User: What surface of this YciI family protein from Vogesella does my antibody Fv cover?

Target: MTTMHHYLYLLHPTRPDMLRSGLSDHEAECISQHTCYLDDLCLAGKVTLFGRTTTNDERVFSMVLVNTGIEDEARRIMQADPVITGGVMRGELFPFRISGMRGMKV

Starting design: VH: QVQLQETGGGLVQPGASMKLSCKASGFSVGKAGMYWVRQRPGQGLEWVAWIAAGSDITDYNDKVKGRATITRDTSSNTAYLQMSSLTSEDTAVYYCARFKREDNYWGQGTTVTVSS VL: DIVLTQTPLTLPVSPGQRATISCRASQSVSELGKSYMQWYQQKPGQPPKLLVYWNSNLASGVPARFSGSGSGTDFTLTIHPVEPEDFATYFCQQGPVTPGTFGGGTKLEIK

The predicted pose of the binder on its target:
Amino acid sequence: MTTMHHYLYLLHPTRPDMLRSGLSDHEAECISQHTCYLDDLCLAGKVTLFGRTTTNDERVFSMVLVNTGIEDEARRIMQADPVITGGVMRGELFPFRISGMRGMKV
Amino acid sequence: QVQLQETGGGLVQPGASMKLSCKASGFSVGKAGMYWVRQRPGQGLEWVAWIAAGSDITDYNDKVKGRATITRDTSSNTAYLQMSSLTSEDTAVYYCARFKREDNYWGQGTTVTVSS
Amino acid sequence: DIVLTQTPLTLPVSPGQRATISCRASQSVSELGKSYMQWYQQKPGQPPKLLVYWNSNLASGVPARFSGSGSGTDFTLTIHPVEPEDFATYFCQQGPVTPGTFGGGTKLEIK
């Protein structure tokens, strides 16, 4: 309960076949940088949770829960994501409330 | 394998600026979150600055916000801390660090002394 | 900022004994079922060394005689049995709230 405010951003591939047909070198590098970016933001307490759908069809998306009540901060974090800056995914930002979660160890 | 080495410390006059360097080996500073942490004489550790992996997102301790800048240069594999308007409260050993969940990597530190 | 208060400031123990170091946070460092408390060891002239991350997980290469426990605002580091190389200063640190803050330290001394 300690944090009352989150923003959610969703990421969708700009190339719909990206996962089904295989990543370009550029796409693979951006995704590698994206993973490092989010791991680090988790360690710094700025991201609560991130993940993606496990299917690779055209409806695939990733999600990121940003630990802030300030929309401008959440948007800056989304826009700086290497998959956004590299043009391999597009992002969509929502105010978000966590309504429930069970404890788990990572 | 992973090594961090800080340079640029020394004696500095109040009101002056400093620029500290952190040379990394064994990983790319572009793909790692980098921290500066300081320890004032006889005191505990205090976070100073952070720059996120893969981006230029930064954050700073309120005590240095507005007068500190953390940057990196991937071509030399070096992170930097620049601070201005130094006071005696900035006298400390400055460490650069890379924090991972199971492991942290720290340099040996560089000492900055702001004469009073 | 979250203030971390460590007790005691100095803890004399003999090798073979149990040492217990407390860290109290000014507000909860637990979020969504996780406790973001770390413990570090620092010897004179050296950088800190991570011992425990996220309350109870030992960092790589850290012996099992170290353990962390606690939740919410109250956390402990336990060393049992204390070995001669364990005489050092220990810091707690919280990480889920920016800026990450450190406790003032507990010096473990030979009795």

Reply: Mainly the target helix carrying Tyr37, Asp40 and Ala44, the following loop with Lys46, and a second helix around Arg76. Heavy CDR2 supplies most contacts. Nothing here is measured in a lab: structures and outcomes alike are computed.

Numbering is sequential along each chain. Binder residues are labelled heavy or light, and all others are the target's.

User: The first trial changes heavy glycine 33 to alanine, light lysine 34 to aspartate and light serine 56 to threonine. The glycine grazes Asp40, the lysine grazes Met104 and Val106, and the serine has no stable contact. Which design binds more strongly?

Reply: The starting design, by a wide predicted margin, so it is the current lead. The variant cannot be placed reliably on the target, leaving the cause unclear.

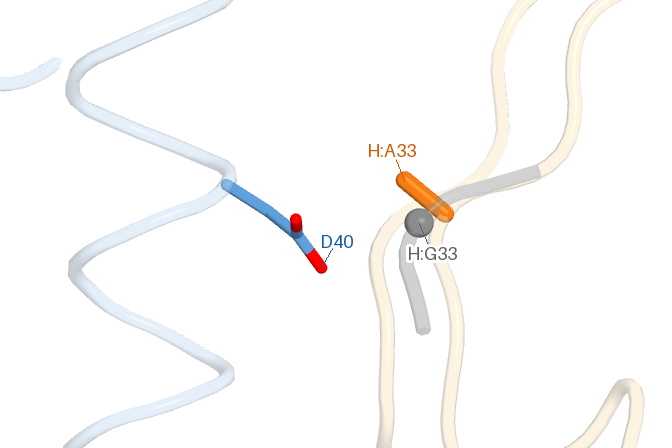
Heavy glycine 33 to alanine beside Asp40, with the old side chain gray, the new orange and the target blue. In every panel, a dashed line is a polar contact in that particular model; the discussion ignores those that don't recur across predictions.

User: What do heavy glycine 54 to phenylalanine and heavy glutamate 102 to lysine do to the complex? Only the glycine touches the target, faintly, at Ala80 and Pro82.

Reply: They greatly strengthen predicted binding and carry forward. Heavy Phe54 rests against Gln33, Tyr37 and Pro82, while heavy Lys102 finds no steady partner. The ring plausibly covers enough surface to outweigh losses such as heavy Lys31's salt bridge to Glu29, though neither mutation is tested alone.

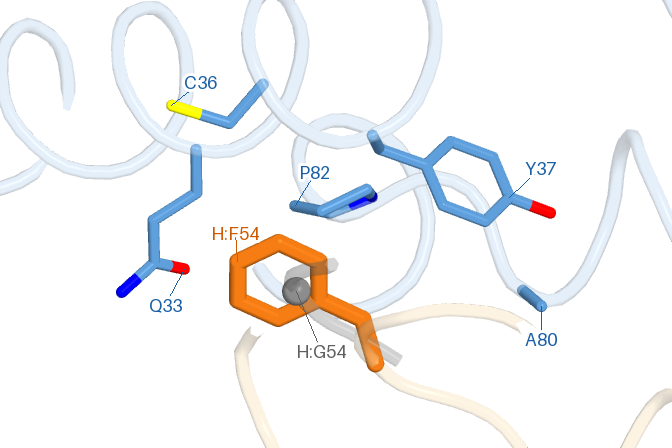
Heavy glycine 54 to phenylalanine, with Gln33, Tyr37 and Pro82.

User: Is binding tighter or looser with heavy aspartate 59 to phenylalanine, light valine 97 to isoleucine and light proline 99 to threonine? Only the aspartate engages the target, salt-bridging Lys46.

Reply: Tighter, as modelled, and all three join the current lead. Heavy Phe59 nestles against Leu41, Lys46 and Ile77. Light Ile97 meets Leu43 through packing and a backbone hydrogen bond, and light Thr99 bonds to Ala44's backbone. Together these seem to repay the lost salt bridge.

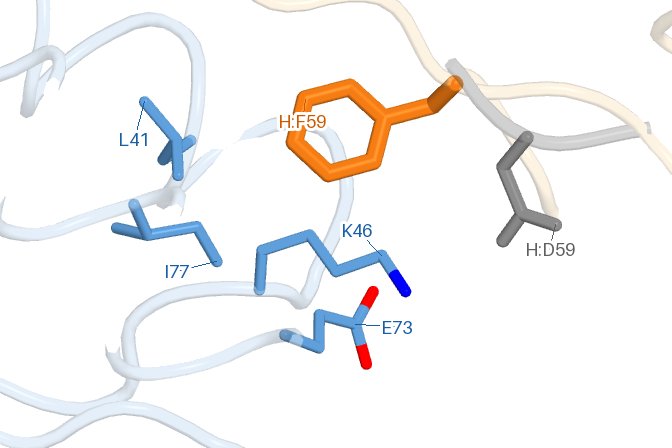
Heavy aspartate 59 to phenylalanine, with Leu41, Lys46 and Ile77.

User: Do heavy alanine 32 to serine and light threonine 98 to alanine make it stick better? The alanine brushes Asp40, while the threonine leans on Leu43 and hydrogen-bonds to its backbone.

Reply: No, predicted binding worsens. Heavy Ser32 still only brushes Asp40. Light Ala98 touches Ala44 and bonds backbone to backbone with Leu43, but lacks threonine's hydroxyl, which may be the cost.

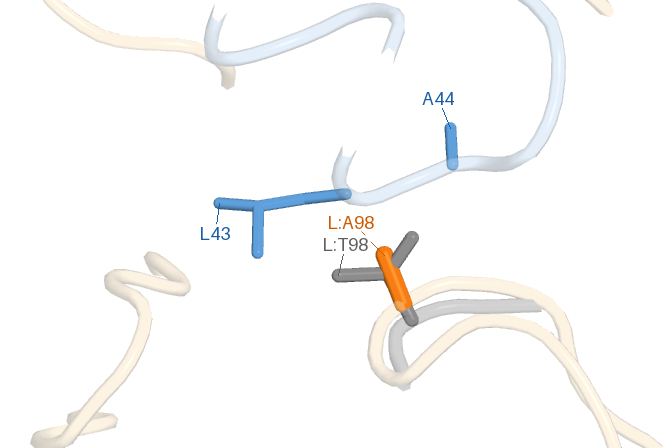
Light threonine 98 to alanine, with Leu43 and Ala44.

User: Consider heavy aspartate 56 to proline, heavy phenylalanine 59 to aspartate and heavy lysine 100 to leucine. The first has no regular partner, the second covers Leu41, Lys46 and Ile77, and the third skims Leu43. Is binding damaged?

Reply: It is, in the prediction. Heavy Asp59 regains the Lys46 salt bridge but leaves Leu41 and Ile77, and the other mutations add no contacts. This patch appears to value nonpolar cover above charge pairing.

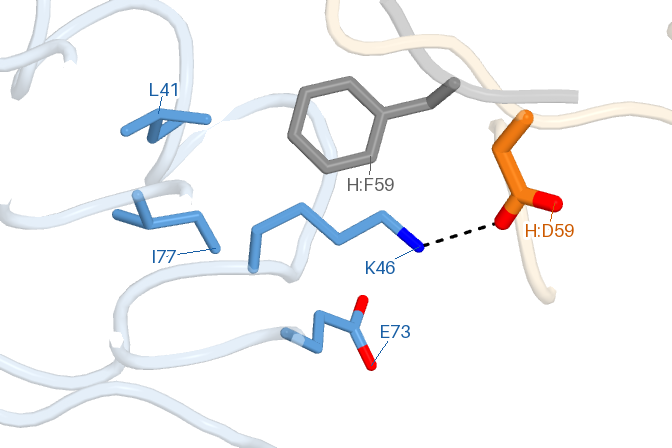
Heavy phenylalanine 59 to aspartate, with Leu41, Lys46 and Ile77.

User: Rank heavy tyrosine 35 to phenylalanine plus heavy alanine 52 to valine against the current lead. The tyrosine grazes Asp40 and Ala44, and the alanine sits against Tyr37.

Reply: The current lead is predicted to bind more strongly. Heavy Phe35 loses touch, while heavy Val52 adds Leu41. Contacts slip at heavy Phe59 and light CDR3, so the extra bulk or missing hydroxyl may shift the fit.

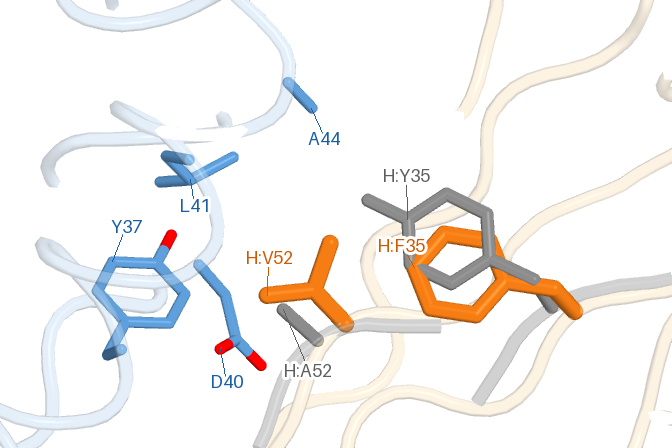
Heavy alanine 52 to valine and heavy tyrosine 35 to phenylalanine, with Tyr37, Asp40 and Leu41.

User: What happens with heavy alanine 52 to serine, heavy phenylalanine 59 to aspartate and light threonine 99 to proline? They currently contact Tyr37, the Leu41 patch and Ala44, respectively.

Reply: The modelled complex weakens sharply. Heavy Ser52 and light Pro99 disengage, and heavy Asp59 holds only Lys46. Losing nonpolar packing and the hydrogen bond to Ala44 probably adds up.

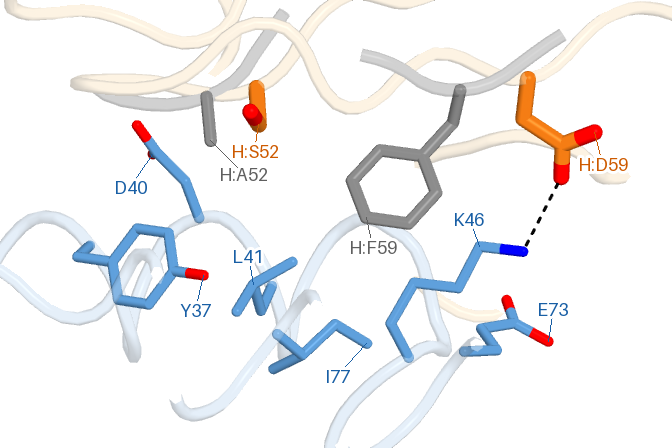
Heavy phenylalanine 59 to aspartate and heavy alanine 52 to serine, with Tyr37, Leu41 and Lys46.

User: Do heavy isoleucine 57 to leucine and light methionine 37 to serine tighten or loosen binding? The isoleucine lies against Tyr37, Arg76, Ile77 and Ala80, and the methionine has no lasting target contact.

Reply: They tighten predicted binding, and both enter the current lead. Heavy Leu57 keeps the same partners, light Ser37 has none, and light Leu32 gains Met104. Leucine may fit better, but the contacts do not settle which mutation helps.

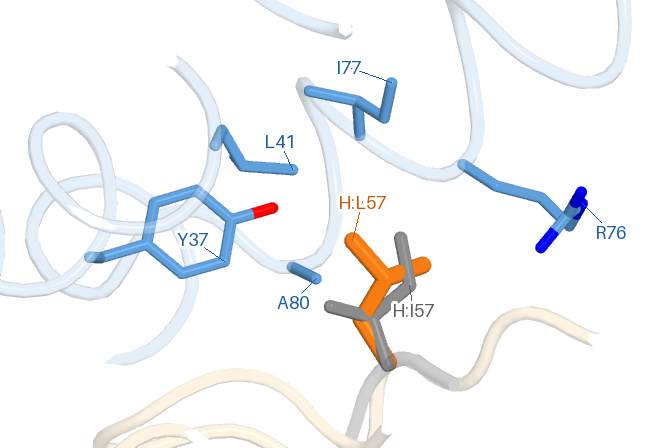
Heavy isoleucine 57 to leucine, with Tyr37, Arg76, Ile77 and Ala80.

User: Does it help to change heavy leucine 57 to isoleucine and light threonine 98 to valine? The leucine has those same partners, and the threonine hydrogen-bonds to Leu43.

Reply: No, computed binding declines. Heavy Ile57 misses Ile77, and light Val98 lets go of the target. Valine resembles threonine in shape but has no hydroxyl, again suggesting that group matters, although the reversal may contribute too.

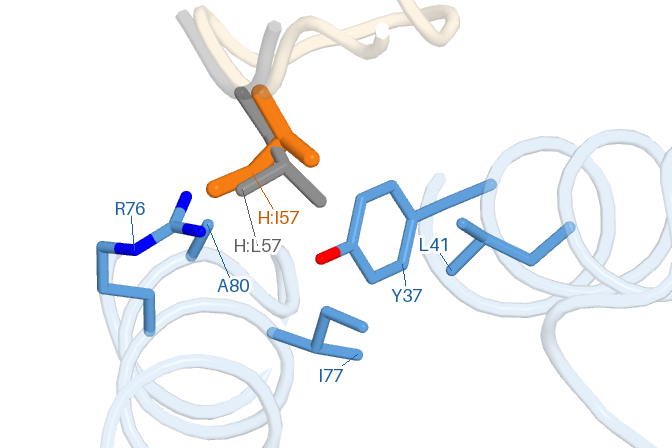
Heavy leucine 57 to isoleucine, with Tyr37, Arg76 and Ile77.

User: Is there harm in heavy leucine 57 to threonine with heavy phenylalanine 59 to tyrosine? Both now span the two helices, from Tyr37 or Leu41 to Ile77.

Reply: Yes, predicted binding suffers badly. Heavy Thr57 hydrogen-bonds to Tyr37 and heavy Tyr59 to Glu73, but their packing shrinks to Tyr37 and Lys46. The new polar bonds apparently cannot replace the hydrophobic cover.

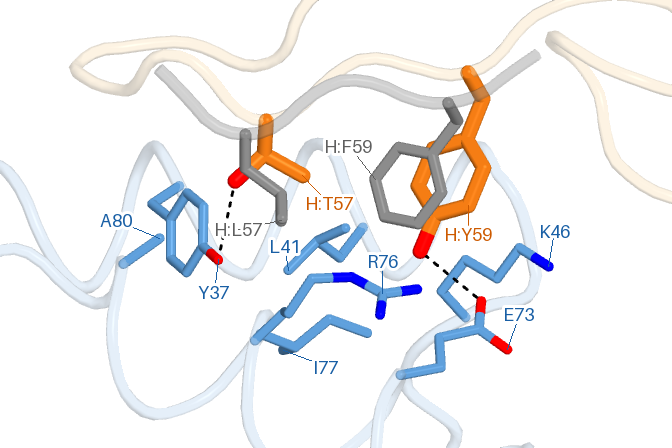
Heavy phenylalanine 59 to tyrosine and heavy leucine 57 to threonine, with Tyr37, Glu73 and Ile77.

User: How does light serine 30 to valine with light glutamate 31 to arginine compare with the current lead? Only the glutamate makes contact, touching Met4 and hydrogen-bonding to Thr48.

Reply: The current lead has the stronger predicted binding. Neither new residue engages, and light CDR3 loses some contacts. Arginine, longer and positive, probably cannot replace glutamate as a hydrogen-bond acceptor.

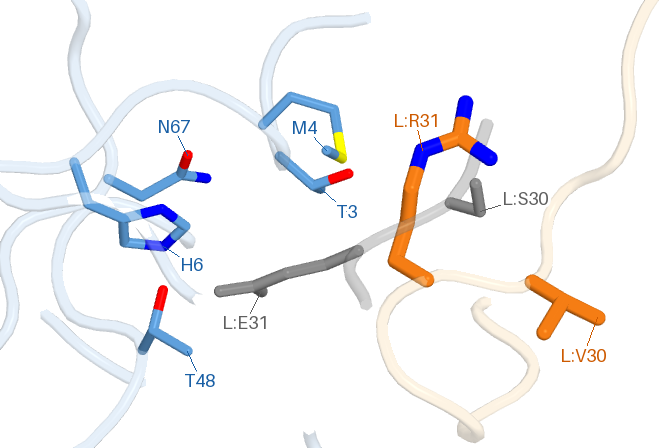
Light glutamate 31 to arginine and light serine 30 to valine, with Met4 and Thr48.

User: What is the effect of heavy serine 55 to leucine and heavy arginine 101 to threonine? The serine rests on Tyr37, and the arginine just reaches Leu43.

Reply: Expected binding drops steeply, and no dependable arrangement of the complex emerges. Leucine might crowd Tyr37, but there are no contacts to confirm that.

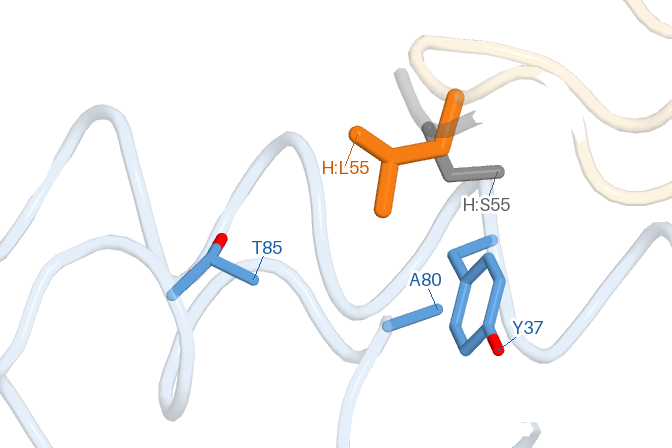
Heavy serine 55 to leucine, with Tyr37, Ala80 and Thr85.

User: Take heavy alanine 52 to valine, heavy alanine 53 to glycine and heavy phenylalanine 99 to tyrosine. The first meets Tyr37, the second skims Tyr37 and Asp40, and the third skims Leu43. Tighter or looser?

Reply: Much looser, by prediction. Heavy Val52 adds Leu41 and heavy Tyr99 settles onto Leu43, yet backbone hydrogen bonds vanish from heavy Gly33 to Asp40 and from light Ile97 to Leu43. Added bulk or glycine's flexibility may disturb the close approach those bonds need.

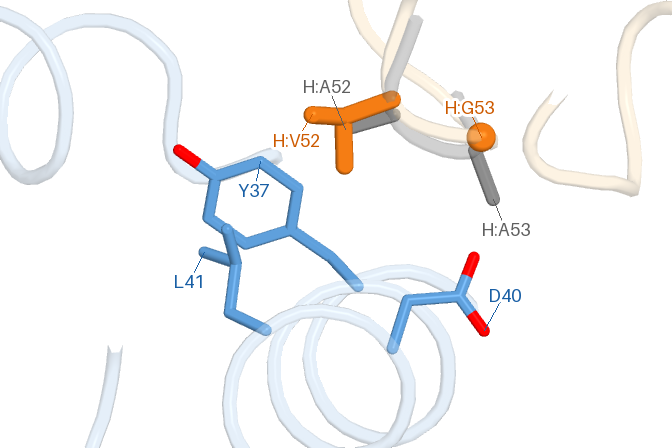
Heavy alanine 52 to valine and heavy alanine 53 to glycine, with Tyr37, Asp40 and Leu41.

User: Does binding improve with heavy phenylalanine 59 to tryptophan, light proline 96 to glutamate and light threonine 98 to leucine? The ring covers the Leu41 patch, the proline meets Ala44 and Gly45, and the threonine holds Leu43.

Reply: No, it is predicted to be far worse. Packing largely persists, heavy Trp59 bonds to Glu73, and heavy Arg101 salt-bridges Asp39. Losing light Thr98's hydroxyl may hurt, but the contacts do not explain so large a fall.

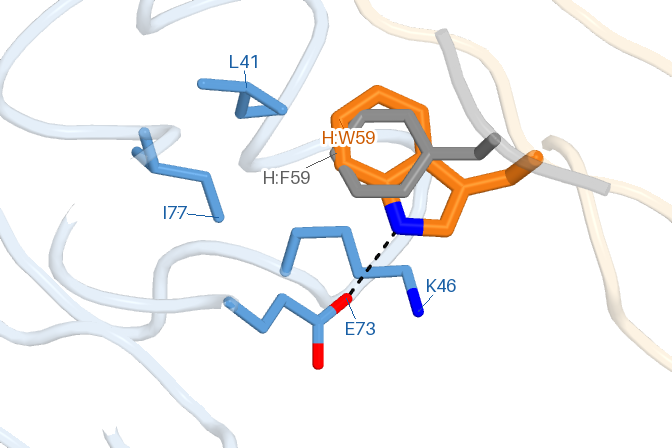
Heavy phenylalanine 59 to tryptophan, with Leu41, Glu73 and Ile77.

User: Assess heavy alanine 32 to glycine, heavy phenylalanine 59 to valine and light glutamate 31 to asparagine. The alanine brushes Asp40, the ring covers the same patch, and the glutamate holds Met4 and Thr48. Does binding suffer?

Reply: Severely, as computed. Heavy Gly32 still brushes Asp40, heavy Val59 reaches only Lys46, and light Asn31 merely grazes Thr48 and Asn67. The shorter side chains probably loosen two separate footholds.

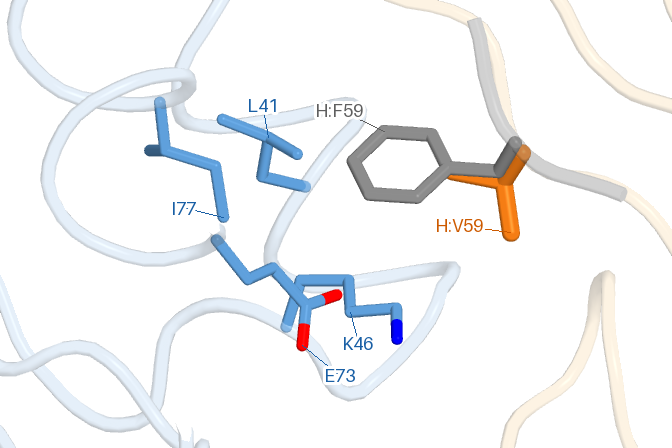
Heavy phenylalanine 59 to valine, with Leu41, Lys46 and Ile77.

User: Which is stronger, the current lead or heavy leucine 57 to valine with heavy lysine 100 to tyrosine? The leucine links Tyr37 to the second helix, and the lysine skims Leu43.

Reply: Predictions favor the current lead. Heavy Val57 retains only Tyr37, heavy Tyr100 gains nothing, and light Thr98 loses part of its hold on Leu43. Valine seems too short to span the helices.

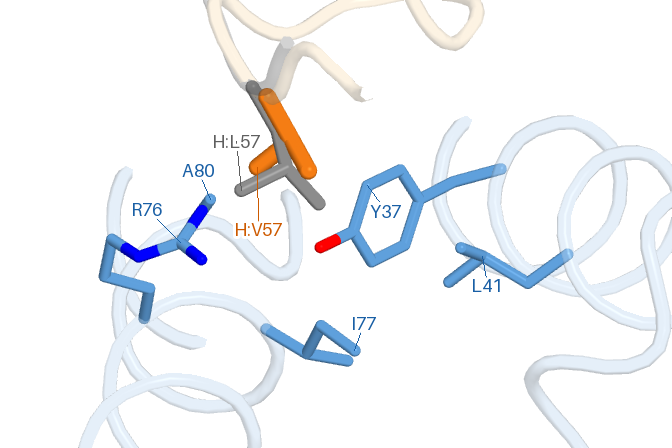
Heavy leucine 57 to valine, with Tyr37, Arg76 and Ile77.

User: What do heavy phenylalanine 54 to threonine and light leucine 32 to serine do? The ring now lies on Gln33 and Cys36, and the leucine among Thr48, Ile98, Met101 and Met104.

Reply: They weaken modelled binding. Heavy Thr54 hydrogen-bonds to Gln33's backbone but leaves Cys36, and light Ser32 only grazes Met4 and Met101. Small polar residues likely leave both nonpolar surfaces poorly covered.

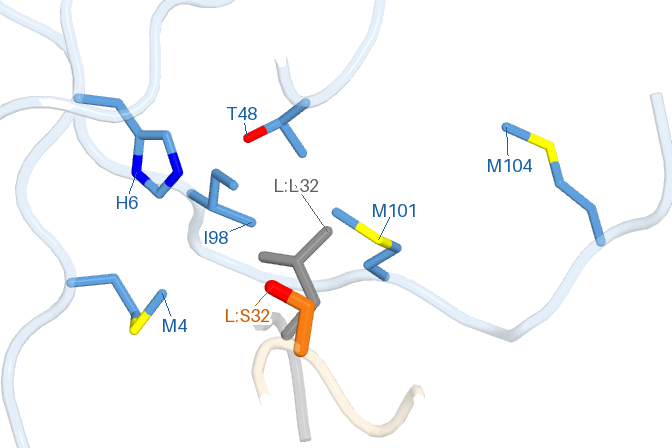
Light leucine 32 to serine, with Thr48, Ile98, Met101 and Met104.

User: Which design is best overall?

Reply: The one from the eighth trial, predicted to bind far better than the start. It carries heavy Phe54, Leu57, Phe59 and Lys102, and light Ser37, Ile97 and Thr99.

Final design: VH: QVQLQETGGGLVQPGASMKLSCKASGFSVGKAGMYWVRQRPGQGLEWVAWIAAFSDLTFYNDKVKGRATITRDTSSNTAYLQMSSLTSEDTAVYYCARFKRKDNYWGQGTTVTVSS VL: DIVLTQTPLTLPVSPGQRATISCRASQSVSELGKSYSQWYQQKPGQPPKLLVYWNSNLASGVPARFSGSGSGTDFTLTIHPVEPEDFATYFCQQGPITTGTFGGGTKLEIK

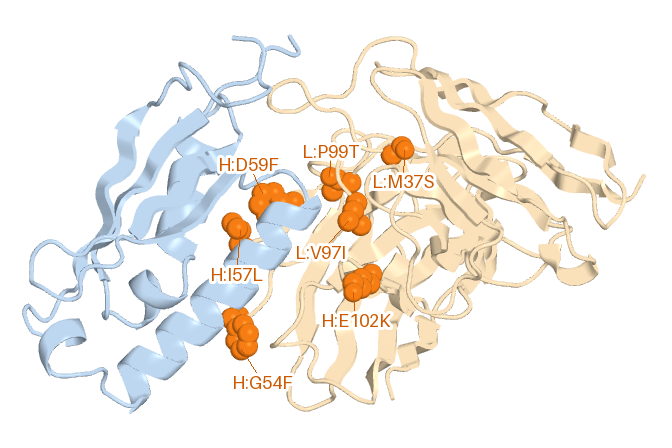
The final complex, target pale blue and binder pale orange, with mutated side chains as orange spheres.

User: What does this target want from a binder?

Reply: Every trial combines mutations, so individual preferences are inferences. The predictions favor hydrophobic cover across the two helices, with heavy Leu57 reaching from Tyr37 to Ala80 and heavy Phe59 over Leu41, Lys46 and Ile77. Aromatic heavy Trp50 and Phe54 extend that cover, while small heavy Ala52 and Ser55 fit against Tyr37, and heavy Gly33 offers its backbone to Asp40.

They also favor light Ile97 against Leu43, hydroxyls at light Thr98 and Thr99 for the backbone of Leu43 and Ala44, light Glu31 bonding to Thr48, and nonpolar light Leu32 beside Met101 and Met104.

They disfavor designs that shorten heavy Leu57, replace heavy Phe59 even with another aromatic, enlarge the small residues beside Tyr37, or remove the light CDR3 hydroxyls. Above all, they argue against giving up nonpolar packing to gain a hydrogen bond or salt bridge.